# Reading a nanobody interface with a DUF2267 domain-containing protein

The starting design is a nanobody that lies across several helices of its target, a DUF2267 domain-containing protein, using its three CDR loops and part of its framework.

Target sequence: MPMPWTYRHASKEWRAILDDLKDRMDLVSDNSAYTAMDGVLQVFRRRLTAQQGLDFASVLPSVPRAVFVADWRLAQPPMPFEDRGALVQEVKKIRQHHNLTPDNAIEATAWSLRRYIDRNDFERVLSRLPEGSVAFWHVDVTDPAEIARRIF

Starting nanobody: QVQLVESGGGLAKPGGSLRLSCVATGTISRILIRGWYRQAPGKDRELVAEILALDLTRYADSVKGRFTISRDDAKNAVYLQMSDLKSEDTAVYYCNILQLVRIGDSMEVQIYWGQGTRVTVSS

The two are predicted to dock like this:
């Protein structure tokens, strides 16, 4: 029973995202890379209102989009952004007992996800989010092609 | 294994309405995406609607304003309310789910499809 092209694409895209995460994080398991990415997404969404989170999710690839909104509790006011070092420590605390979250978790997640997001859509959405959002997803690369959207 | 069973298809006149239902049974893990796709004869299966957590929804442009996806988590069910039906909506409609499952060190996507329910819209 053949899958529709859109779900064959989503499965291939998810595999590619996991492989990119593992490569950039220097991790060997899907679970470790997934756990770090999930932690990064949780830290970021704590800074957003519900509507801001839905706007951000709308430009994500299918599986990361679903992960971003999964189990999201909206009972607290948004937290302020902090410096990168503090944000990385926050990511590590989410999975403190069961993960190998690397120091570059935020950078690696941004590097990996940007390769599967339309650049103009992503930059437009980030510019409308709270101050600190652009910096959170920033990636320093020598060659901009490194984070160019991959064609599938 | 997860089984999806669609119901509610049938014959409708232009401007009419139908409500599709899909119930999931079996080994259900963490469902991330619930959706409806359709396939007209000779065409590729295309997205009609999907629903995520927080009731985040997405619709094909051709059905926006006419179709509404919804879910009932207690019944493991997803629904498609179709209104203002057009002949172009004639197709076999498939529900699907995407769940994320940890298998050892792997984090795998599992996608399941129903057998489909036929919708025919004609004068």

All structures and changes in binding here are predictions, not measurements. Residues are numbered sequentially along each chain, without an antibody numbering scheme.

CDR1 and CDR2 cover the target helix bearing Arg65, Ala66 and Val69, with salt bridges from binder Glu50 to target Arg65 and from binder Arg30 to target Asp71. CDR3 reaches across the target's Trp14, Asn31 and Tyr34, while its base joins the framework around target Tyr7.

## R102F

What happens when phenylalanine replaces Arg102 in the binder's CDR3? The candidate ranks about level with the start, which stays in place. The ring rests on target Asn31, as arginine does, and also reaches target Tyr34. Nearby, binder Met107 gains packing against target Trp14 and Leu18 but loses its backbone hydrogen bond to Trp14, and binder Val109 leaves target Val63. These gains and losses may cancel.

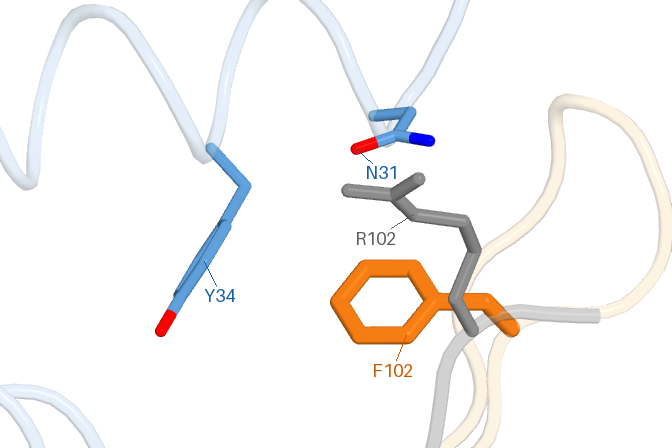
R102F beside target Asn31 and Tyr34, with the old side chain gray, the new one orange and target residues blue. In every panel, a dashed line is a polar contact in that particular model; a bond that most other predictions lack is treated as absent in the text.

## V109Q

How does glutamine fare in place of CDR3's Val109? It ranks far lower than the start. Valine sits against target Trp14 and Val63, whereas the candidate cannot be placed reliably on the target. A longer, polar side chain probably suits this hydrophobic patch poorly, since burying an amide without hydrogen-bond partners is costly.

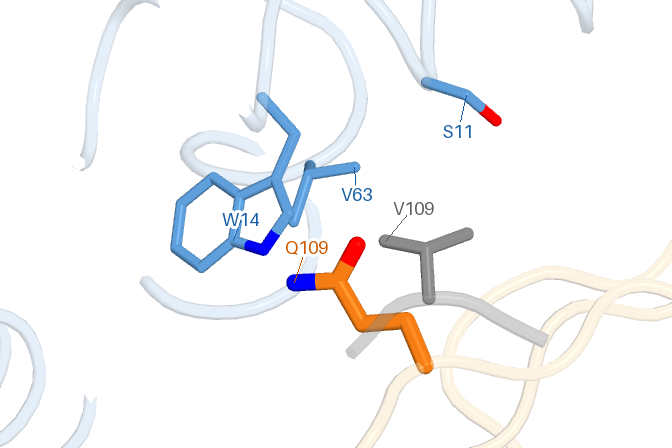
V109Q overlaid on the earlier design's pose, with target Ser11, Trp14 and Val63.

## L52N

And if Leu52 in CDR2 becomes asparagine? The result ranks far lower. Leucine lies across target Arg65, Ala66 and Val69, and with asparagine no dependable binding arrangement emerges. The two side chains are broadly similar in shape, which suggests that leucine's nonpolar surface is what matters.

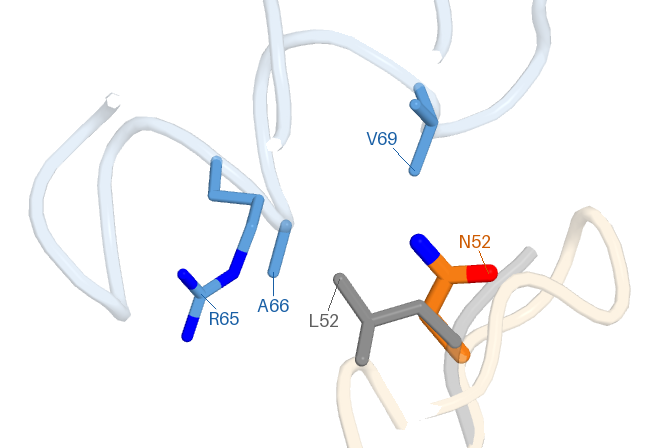
L52N overlaid on the earlier design's pose, with target Arg65, Ala66 and Val69.

## L56E

What does glutamate do in place of CDR2's Leu56? This candidate ranks lower than the start. Leucine touches target Leu54 and Arg65, while glutamate keeps only the former and makes no salt bridge with the arginine. An opposite charge nearby does not guarantee a pairing, and the lost packing is the likely cost.

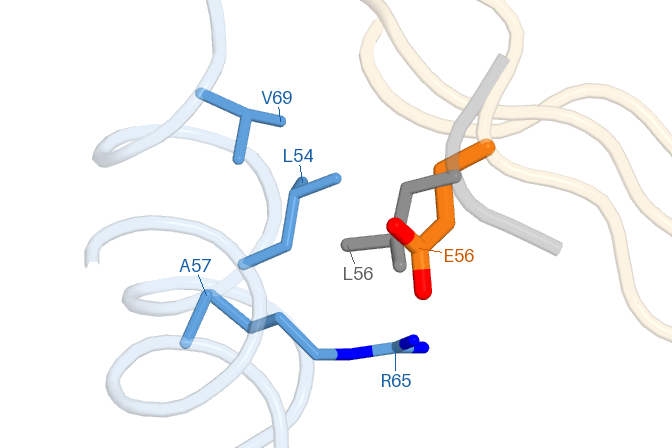
L56E with target Leu54, Ala57, Arg65 and Val69.

## R102L

How does leucine compare with arginine at binder position 102? It ranks higher, and R102L is carried forward as the best design so far. Both side chains lean on target Asn31, so although the substitution removes a positive charge and some flexibility, the contacts do not explain the gain.

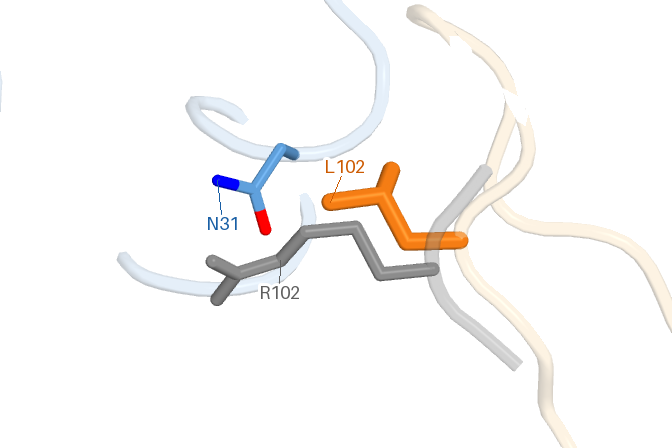
R102L beside target Asn31.

## R58Y

What follows from exchanging CDR2's Arg58 for tyrosine? The ranking hardly moves, and arginine stays. Binder Arg58 lies close to target Arg65, another positive charge. Tyrosine removes that apparent conflict but finds no lasting contact of its own, so the repulsion may cost little in the first place.

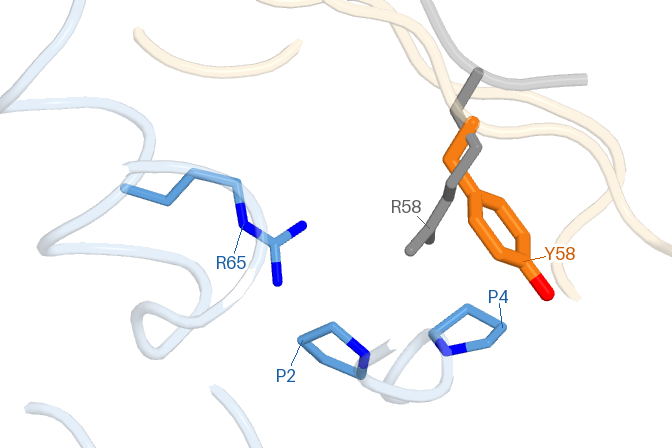
R58Y with target Pro2, Pro4 and Arg65.

## A53M

Suppose Ala53 in CDR2 grows into methionine: where does the candidate land? It ranks lower than the best design so far. Methionine keeps alanine's contact with target Val69 and adds target Ala70, so contacts alone do not account for the drop. Fitting a long, flexible chain here may cost more than it returns.

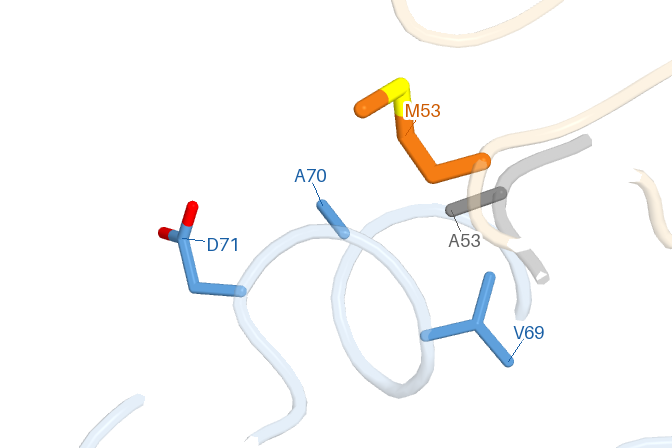
A53M with target Val69, Ala70 and Asp71.

## L102S

What if the binder's new Leu102 becomes serine? The two rank about the same, and leucine is kept. Serine trades packing on target Asn31 for a hydrogen bond to it. Elsewhere, binder Glu108 forms a salt bridge with target Arg15 but also approaches the negatively charged target Asp30. Overall, the exchange appears even.

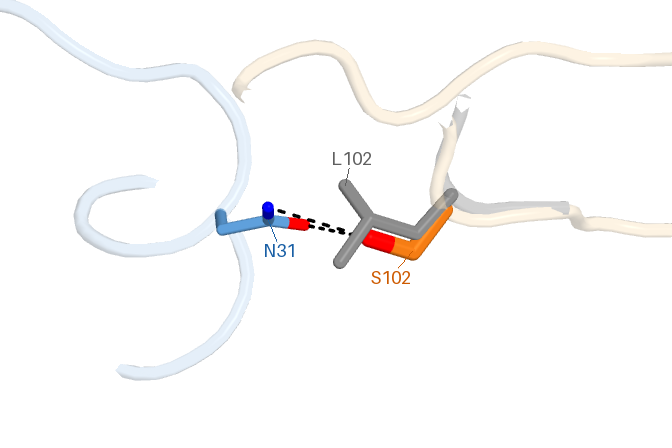
L102S beside target Asn31.

## L102P

How does proline behave at the same CDR3 position? It ranks lower than leucine. The side chain no longer holds contact with target Asn31, although binder Asp105 gains a backbone hydrogen bond to that residue. The lost contact, or proline's restriction of the loop, may outweigh the gain.

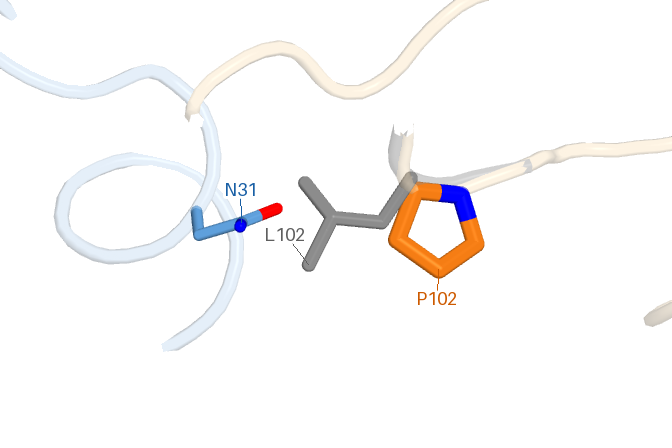
L102P beside target Asn31.

## L102W

And tryptophan in place of binder Leu102? This substitution ranks lower. The large ring touches target Asp30 as well as Asn31, but binder Leu100 leaves target Tyr34, and binder Asp105 loses its packing on target Ser29 and its backbone hydrogen bond with target Asp30. The ring seems to fit at its neighbours' expense.

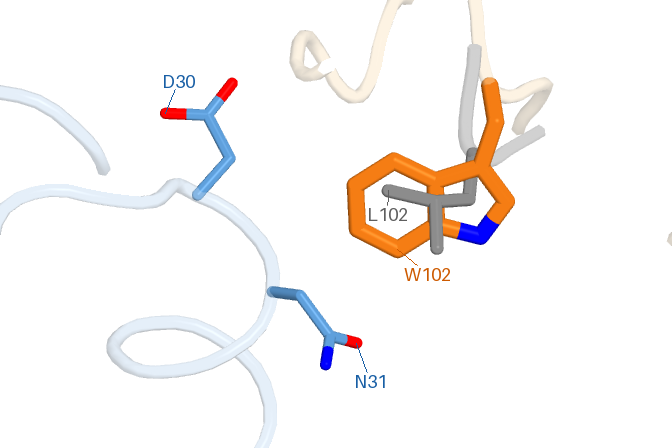
L102W with target Asp30 and Asn31.

## I111L

What comes of swapping CDR3's Ile111 for its isomer, leucine? The candidate ranks lower. Either residue meets target Tyr7, and the only contact lost is elsewhere, between binder Asp105 and target Ser29. Isoleucine's branch next to the backbone may help support the loop, though the contacts give no clear reason.

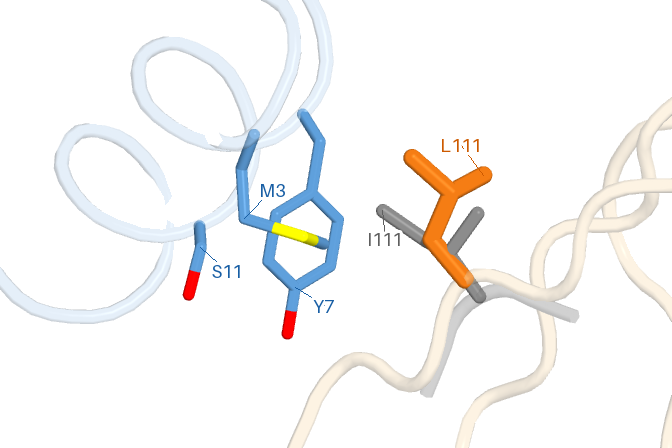
I111L with target Met3, Tyr7 and Ser11.

## L32N

Where does asparagine in place of CDR1's Leu32 leave the design? It ranks higher, so L32N joins R102L in the best design so far. Leucine rests on target Ala66, which asparagine only grazes, but neighbouring binder Ile31 now settles against target Tyr34, Ala66 and Val67. This packing plausibly outweighs what binder Asp105 gives up: its contact with target Ser29 and its backbone hydrogen bond with target Asp30. A substitution can thus act through the residue next door.

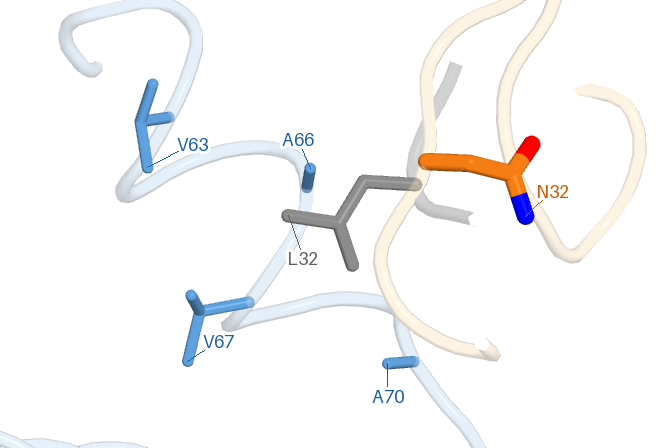
L32N with target Val63, Ala66, Val67 and Ala70.

## M107W

What is the effect of turning CDR3's Met107 into tryptophan? The candidate ranks higher, and M107W is carried forward too. Methionine lies against target Asp30 and Tyr34, with backbone hydrogen bonds to target Trp14 and Asp30. Tryptophan leaves Asp30 but keeps the bond to Trp14, nestles among Trp14, Asn31 and Tyr34, and hydrogen-bonds to Asn31. A broad ring with a polar NH probably suits this partly aromatic, partly polar surface, even though binder Arg30 loses a hydrogen bond to target Tyr34.

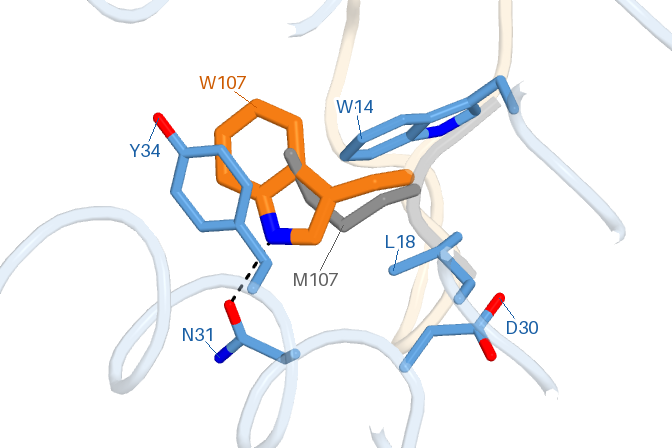
M107W with target Trp14, Leu18, Asp30, Asn31 and Tyr34.

## L98F

How does the design respond to phenylalanine at CDR3's Leu98? It ranks far lower. In the best design so far, leucine touches target Tyr7. Phenylalanine makes no consistent contact, and the nanobody shifts position, parting binder Val109 from target Ser11 and binder Trp113 from target Tyr7. The ring is probably too bulky for this space.

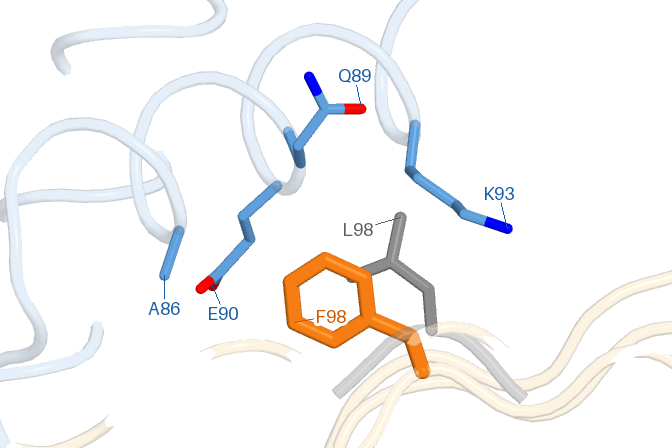
L98F with the old binder overlaid on the new pose, showing target Ala86, Gln89, Glu90 and Lys93.

## L102Y

What about tyrosine for the binder's Leu102? The ranking is essentially unchanged, and leucine remains. Tyrosine preserves the packing against target Asn31, while binder Asp105 loses its backbone hydrogen bond with that residue at no evident net cost.

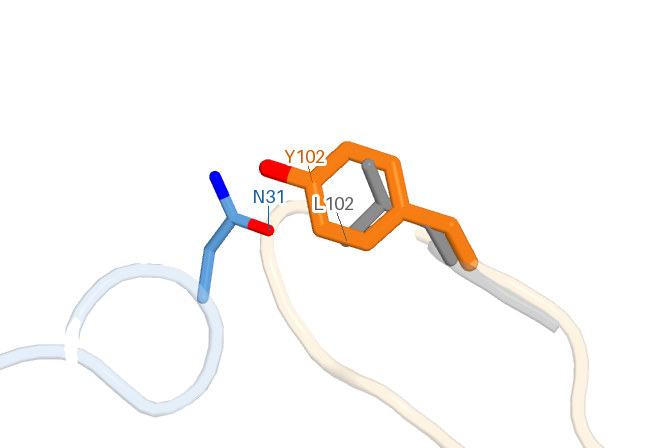
L102Y beside target Asn31.

## The design with L32N, R102L and M107W

The best design overall carries these three substitutions. It ranks far higher than the start, and its interface is predicted with confidence.

Final nanobody: QVQLVESGGGLAKPGGSLRLSCVATGTISRINIRGWYRQAPGKDRELVAEILALDLTRYADSVKGRFTISRDDAKNAVYLQMSDLKSEDTAVYYCNILQLVLIGDSWEVQIYWGQGTRVTVSS

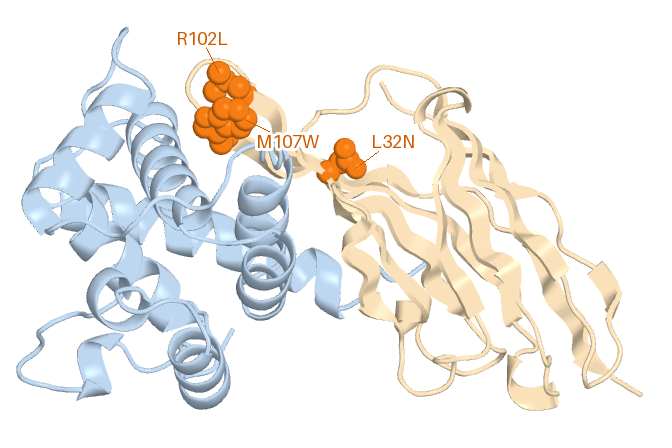
The whole final complex, with the target pale blue, the binder pale orange and the side chains changed by L32N, R102L and M107W as orange spheres.

## What this target wants from a binder

The predictions favor aliphatic side chains at the heart of the interface: binder Leu52 and Leu56 around target Arg65, binder Val109 on target Trp14, and binder Leu98 and Ile111 on target Tyr7. They also favor tryptophan at binder position 107, a small alanine at 53, and asparagine at 32, which appears to let binder Ile31 engage. The salt bridges from binder Arg30 and Glu50 persist, although no candidate tests them.

Binder position 102 follows no simple chemical rule. Leucine ranks above arginine, serine and tyrosine roughly match leucine, phenylalanine only matches arginine, and proline and tryptophan fall below leucine.

Above all, the predictions argue against polar amides at binder positions 52 and 109 and a bulky ring at 98. They also disfavor glutamate at 56, methionine at 53 and even leucine at 111.